A proline sits in a loop of this bacterial DUF59 domain-containing protein, with a tyrosine and several acidic residues close by. That loop and a nearby helix rich in small, nonpolar side chains form much of the site covered by a 72-residue, three-helix minibinder.

Target sequence: MRRSLRRAAACRPSRRIPLEGTANVPFEGDVAYREPIRAAVKQVYDPEIPVDIWELGLIYKVKVADDHSVRVEMTLTSPACPSAEALPVEVKERIEAIEGIERANVDIVWDPPWTPEYMSDAAKVALGMY

Starting binder: PSDDEVVDAWIDRRFEGNKARQRRNYEKSGRPNAAAEFEARVRRVKRTADRMRERMKRAQRERGVDVRAILQ

Predicted structure:
Amino acid sequence: MRRSLRRAAACRPSRRIPLEGTANVPFEGDVAYREPIRAAVKQVYDPEIPVDIWELGLIYKVKVADDHSVRVEMTLTSPACPSAEALPVEVKERIEAIEGIERANVDIVWDPPWTPEYMSDAAKVALGMY
Amino acid sequence: PSDDEVVDAWIDRRFEGNKARQRRNYEKSGRPNAAAEFEARVRRVKRTADRMRERMKRAQRERGVDVRAILQ
């Protein structure tokens, strides 16, 4: 009856959208830019953890518009970390260095809150968060 | 290369990449204490990298994690 009522009825599978590392980052637009953008973002590292922000699962969405402008939605692991303020600027700079890109705009979003489950398998193992 | 060497290479490349980024930021900043702040951060990040290395090697030895597959 009830012992699993919280598991059966009230503990329905969460509508969590676990993004497994960078392989599942939603991408819209010209797919020719998918890998160049990924490579550019992988040069951006967390200030304290020697893991790039793509493997940390900080990139939530990438869109390449028809005019080749790029919009990135990304988050941070802590809203109170002032040393992370440089990350969006660096992401913008590296994407704008890609041949054919007009401009990039990087938005910091806080919803959904970042969770360690968004990290790549390699990052999860390295950080003990599996 | 051995599985340990695969792990070491993955960690070392990322430590060096992070360090190079921090050096570039230090060189652009112009603040009086930037060099000392850079050195302190490199030491913290190195300690983190060393912990990550040991976690990965332990995961491989104790839980059979296929490091060659996940570190491609």

The proline is the target's P50, and the binder's first two helices lie against it. Each variant is made from the working design, meaning the best so far, and compared with it. All structures and binding changes here are computed by a model, not measured.

What happens with V45T, where the binder's valine on helix 2 rests against target E48 and P50? Computed binding goes down, so valine stays. Threonine only grazes those residues, and binder R14 loses contact with P50. The two side chains are similar in size, which suggests that a hydroxyl suits this spot less well than a methyl.

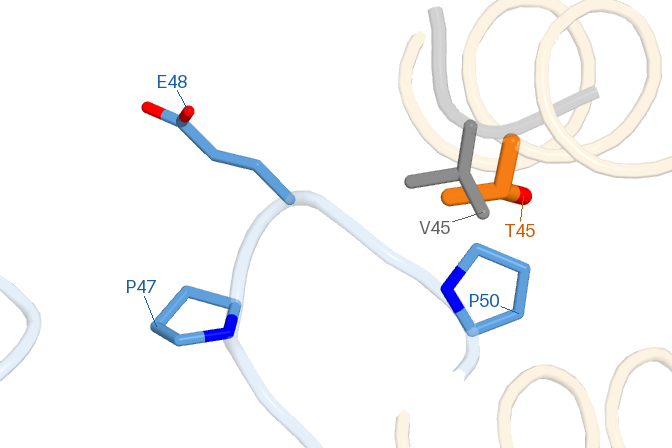
V45T near target P47, E48 and P50, with the old side chain gray, the new one orange and target residues blue. Throughout, dashed lines are the polar contacts of just the one model drawn; only those that persist from model to model count as bonds in the text.

Does R41N matter, given that this helix 2 arginine forms a salt bridge with target E48? The prediction hardly moves, and arginine remains. Asparagine hydrogen-bonds to the backbone of target P47, perhaps making up for the missing bridge.

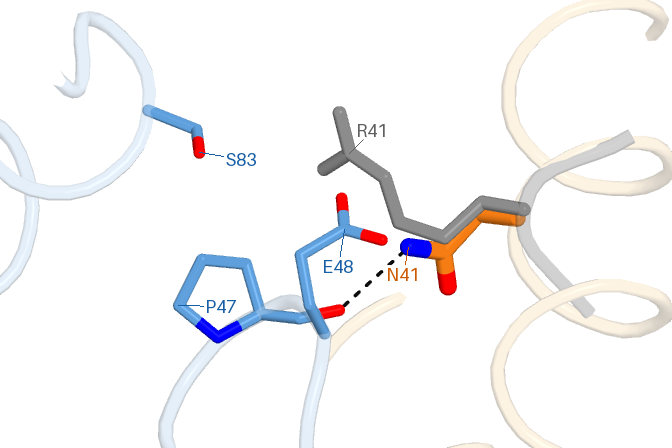
R41N beside target P47 and E48.

How does A59R fare, replacing a helix 2 alanine that just brushes target V125? It brings a large predicted loss and is dropped. The model cannot place the binder reliably, so there are no contacts to interpret, though a long, charged side chain may be hard to accommodate here.

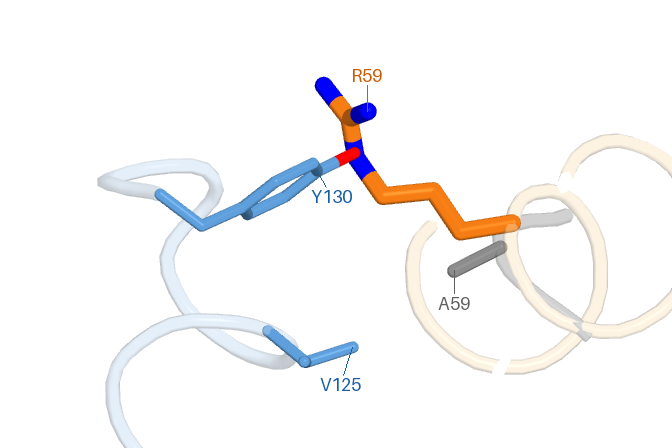
A59R laid onto the earlier design's pose, near target V125 and Y130.

What about R21N on helix 1, where arginine leans on target Y45 and forms a salt bridge with E90? By the model, this variant is more likely to bind, and it becomes the working design. Asparagine hydrogen-bonds to target E90 and R94, while binder N25 also reaches E90. Removing a long, positive side chain near the target's R94 may be what helps.

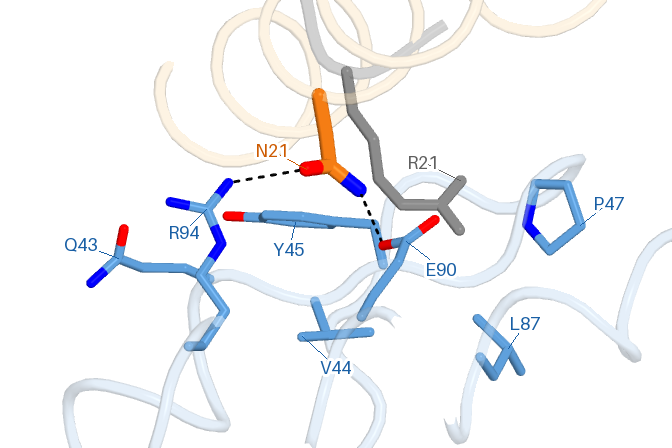
R21N among target Y45, E90 and R94.

What comes of pairing R14Q with M52K? In the working design, R14 on helix 1 forms salt bridges with target E20 and E55, touches Y45 and P50, and lies near positive K42. Binder M52 on helix 2 nestles against target P50, A126 and L127. Computed binding falls sharply, and the pair is discarded. Glutamine hydrogen-bonds to target Y45 and D52, while lysine bonds to the P50 backbone and keeps its packing only against A126. Putting a charge in a nonpolar patch could be costly, but this variant alone cannot assign blame.

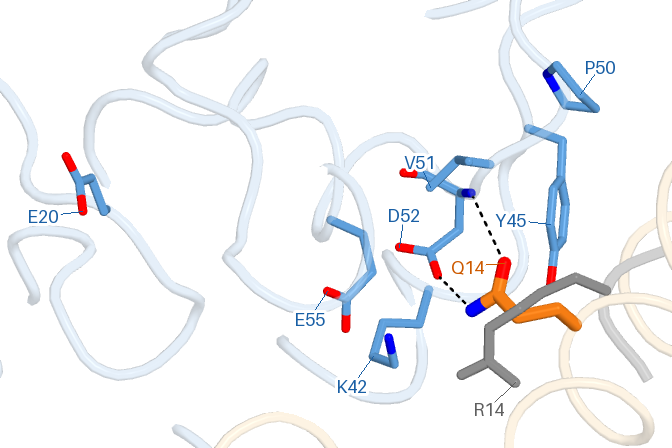
R14Q with target K42, Y45, D52 and E55.

How does the binder respond to M52N with I70H? Its methionine lies against target P50, A126 and L127, and its helix 3 isoleucine against D121, A122 and V125. The combination is predicted to diminish binding greatly and is set aside. No dependable arrangement of the complex emerges. Making both greasy side chains more polar plausibly erodes the packing, though their shares are unknown.

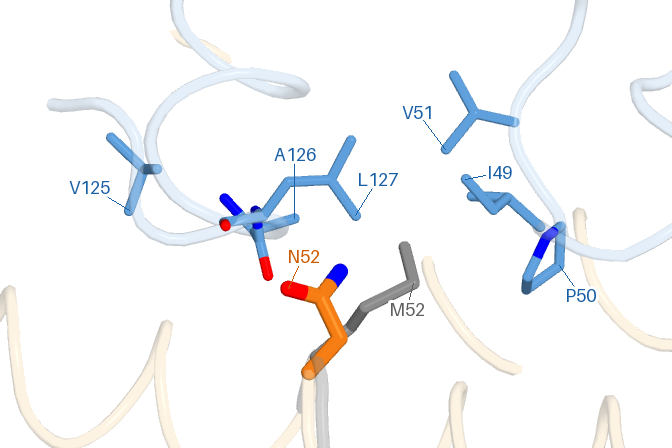
M52N laid onto the earlier design's pose, near target P50, A126 and L127.

And R14Q alone, giving up the arginine that pairs with target E20 and E55 near K42? This is a predicted gain, and it joins R21N in the working design. Glutamine hydrogen-bonds to the side chain and backbone of target D52, and binder M52 picks up contact with V51. A neutral partner for D52 probably also avoids repulsion from K42. The result points to M52K as the trouble in the earlier pairing.

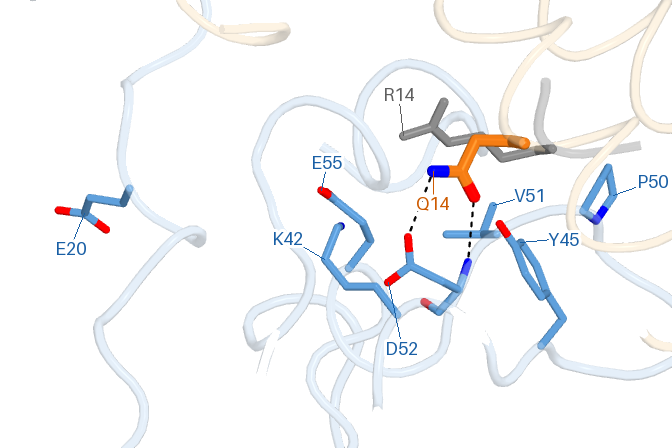
R14Q beside target E20, K42, D52 and E55.

What does I70T do to the binder's contact with target D121, A122 and V125? The model rates it less likely to bind, so isoleucine stays. Threonine still meets D121 and A122 and adds target L19, but loses V125. A larger, nonpolar side chain seems to cover this helix better.

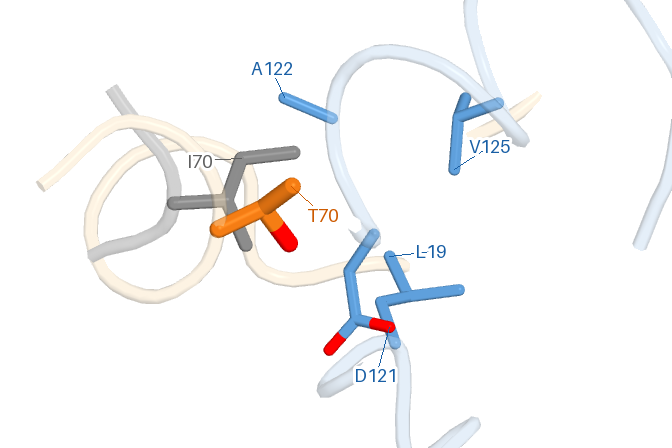
I70T with target L19, D121, A122 and V125.

Does E62M make a difference, at a helix 2 position whose backbone hydrogen-bonds to target R15? Computed binding is essentially level, and the substitution is not kept. Methionine finds no lasting contact, suggesting that the original bond contributes little.

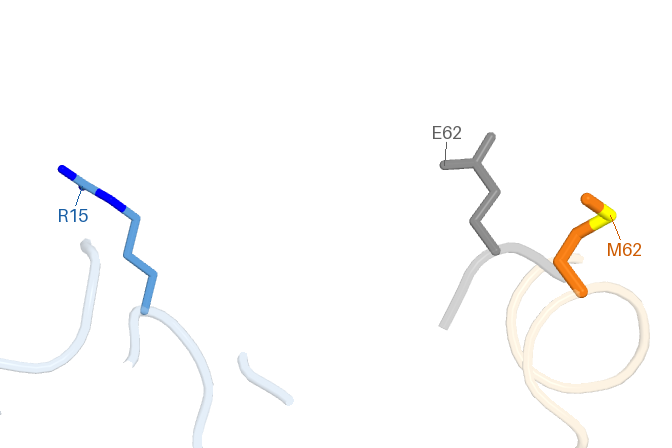
E62M near target R15.

What if N18H and T48V arrive together? The binder's asparagine on helix 1 touches target Y45 and P50 and hydrogen-bonds to the D46 backbone, while its threonine on helix 2 rests on P50. The pair is predicted to boost binding, and both enter the working design. Histidine preserves the asparagine's contacts and adds packing and a backbone hydrogen bond at target P47, while valine stays on P50. A ring along the loop and a less polar neighbor for the proline could each help, but neither is tested alone.

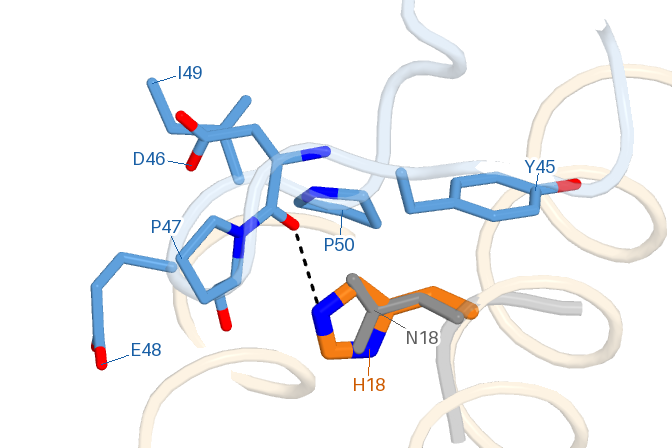
N18H along target Y45, D46, P47 and P50.

How does M52W work out, where the binder's methionine now touches target P50, V51, A126 and L127? The predicted loss is large, and methionine remains. Tryptophan meets the same residues plus I49, while binder N21 trades its bond to target R94 for one to the Q43 backbone. These contacts do not readily explain the drop, though a bulky, rigid ring may fit less comfortably than a flexible chain.

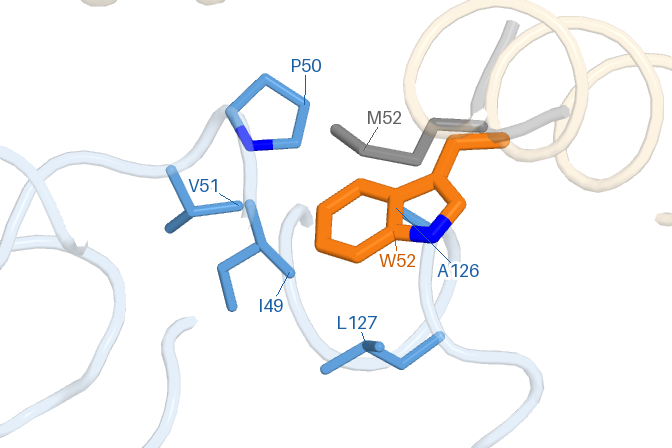
M52W among target I49, P50, V51, A126 and L127.

What follows from W10Y, changing the helix 1 ring that lies on target E55 and A122? Predicted binding stays about the same, and tryptophan is retained. Tyrosine keeps that packing and hydrogen-bonds to E55, while binder Q14 gains bonds to target Y45 and E55. Such bonds may do little more than replace bonds to water.

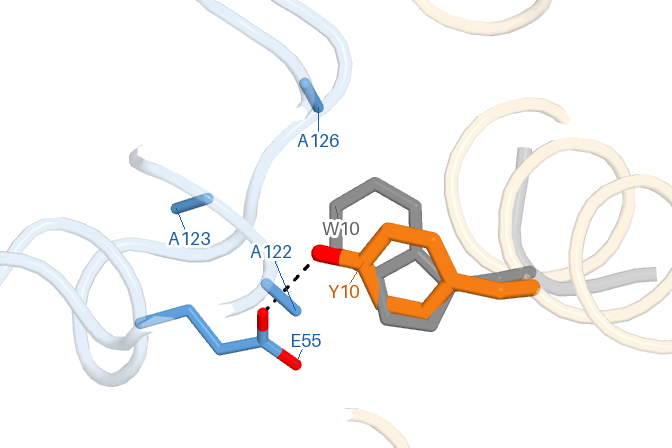
W10Y beside target E55 and A122.

Where does N21S lead, given that the binder's asparagine touches target Y45 and hydrogen-bonds to E90 and R94? The model sees little difference, so asparagine stays. Serine merely skims target Q43 and Y45. This suggests that the earlier gain owes more to removing arginine than to asparagine's hydrogen bonds.

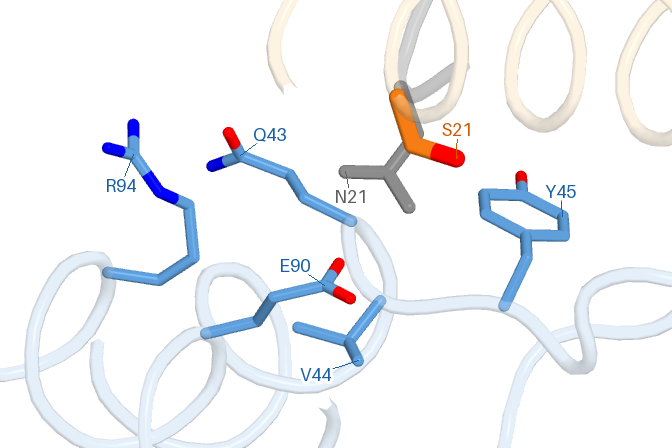
N21S with target Q43, Y45, E90 and R94.

Does R63Q alter things where helix 2 leans on target Y130? Computed binding holds steady, and the working design is unchanged. Glutamine lies against Y130 and hydrogen-bonds to it, so a positive charge appears unnecessary here.

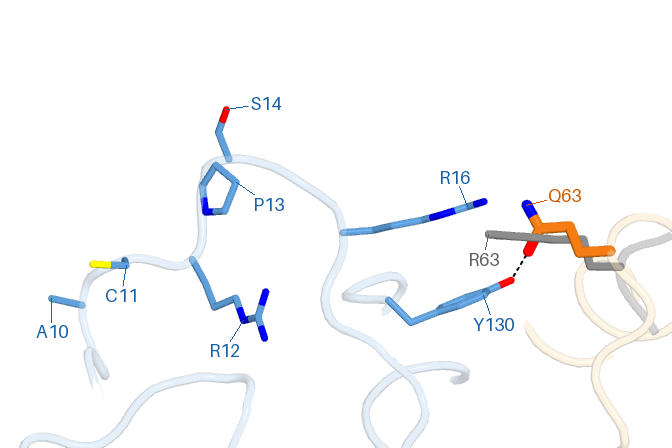
R63Q near target R16 and Y130.

What is the effect of H18L, replacing the binder ring that covers target Y45, P47 and P50 and bonds to the loop's backbone? The variant is far less likely to bind, by the model, and histidine stays. Leucine keeps Y45 and P50 but loses P47 and the backbone bonds, and binder Q14 and N21 shed hydrogen bonds too. A branched side chain may match this loop less well than a flat one.

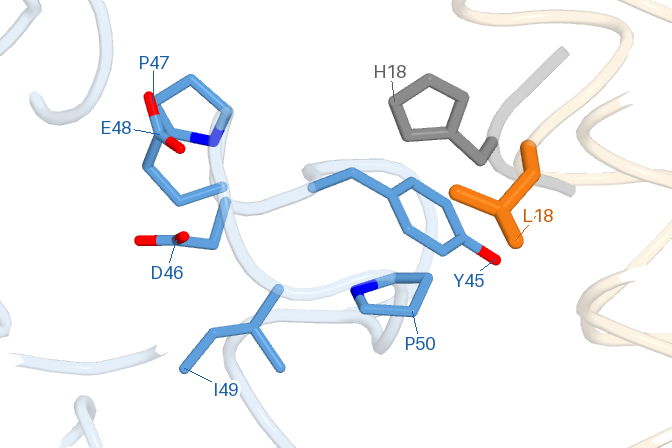
H18L along target Y45, D46, P47 and P50.

How about R55Y on helix 2, where arginine hydrogen-bonds to the backbone of target A126 and touches L127? There is no clear predicted gain or loss, and it is not adopted. Tyrosine spreads over target A126, L127 and G128, apparently exchanging a hydrogen bond for packing of similar value.

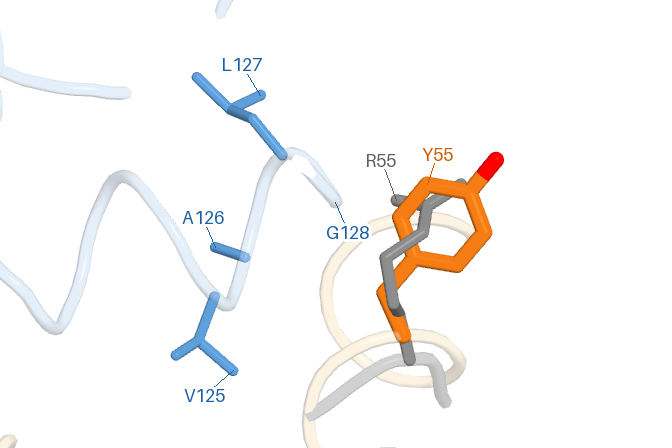
R55Y beside target A126, L127 and G128.

What do H18F and A69E do together? The binder's histidine packs and hydrogen-bonds along the target loop from Y45 to P50, while its helix 3 alanine scarcely reaches target L19. Computed binding barely shifts, and neither is carried forward. Phenylalanine covers Y45, P47 and P50 without the backbone bonds, and glutamate finds no stable partner. Set beside leucine, this hints that a ring reaching P47 matters more than those bonds.

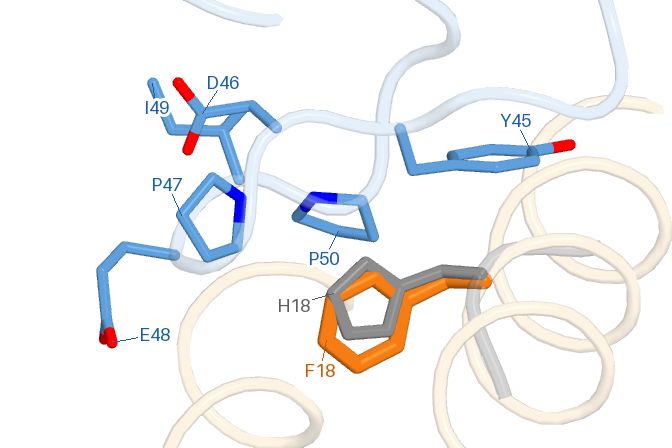
H18F with target Y45, P47 and P50.

And if H18F is paired with R63M, changing the binder's histidine on that loop and its arginine against target Y130? The prediction is again about even, leaving the working design as it is. Phenylalanine covers the same loop residues, and methionine keeps contact with Y130. This supports the case for a ring, although phenylalanine is never tried alone.

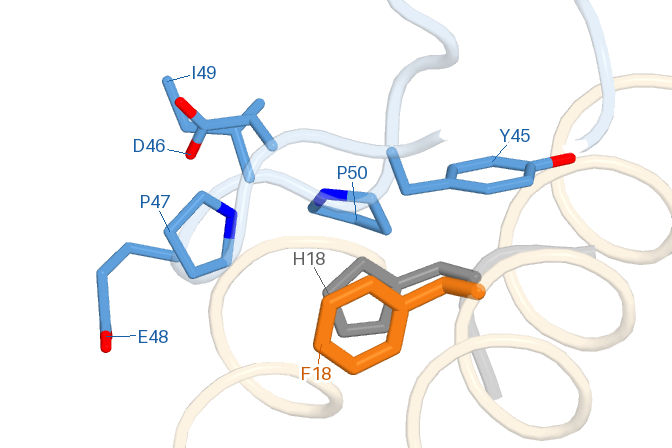
H18F beside target Y45, D46, P47 and P50.

The best design overall carries R14Q, N18H, R21N and T48V. By the model, it is far more likely to bind than the starting binder, and its interface is predicted with confidence.

Final binder: PSDDEVVDAWIDRQFEGHKANQRRNYEKSGRPNAAAEFEARVRRVKRVADRMRERMKRAQRERGVDVRAILQ

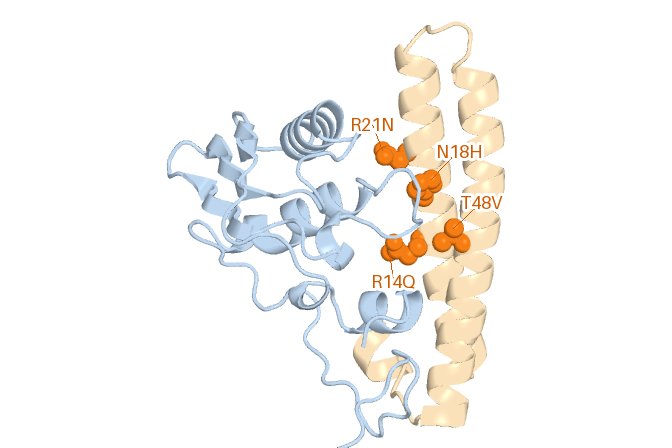
The whole final complex, with the target pale blue, the binder pale orange and side chains that differ from the start as orange spheres.

Against this target, the predictions favor a binder that surrounds P50 with well-fitted nonpolar side chains. On the binder, that means valine at 45 and flexible methionine at 52, which links the target's loop to A126 and L127. Isoleucine at 70 extends the nonpolar cover to target V125. A flat ring at binder position 18, histidine or apparently phenylalanine, suits target Y45, P47 and P50, although histidine's predicted gain cannot be separated from that of valine at 48. Neutral polar residues are preferred to arginine at binder positions 14 and 21, with glutamine at 14 facing target D52 and asparagine or serine at 21.

Binder positions 10, 41, 55, 62 and 63 tolerate the substitutions tried, with no computed benefit. The predictions argue against threonine at 45 or 70, leucine at 18, arginine at 59 and tryptophan at 52, and probably against charged or polar residues at 52 as well.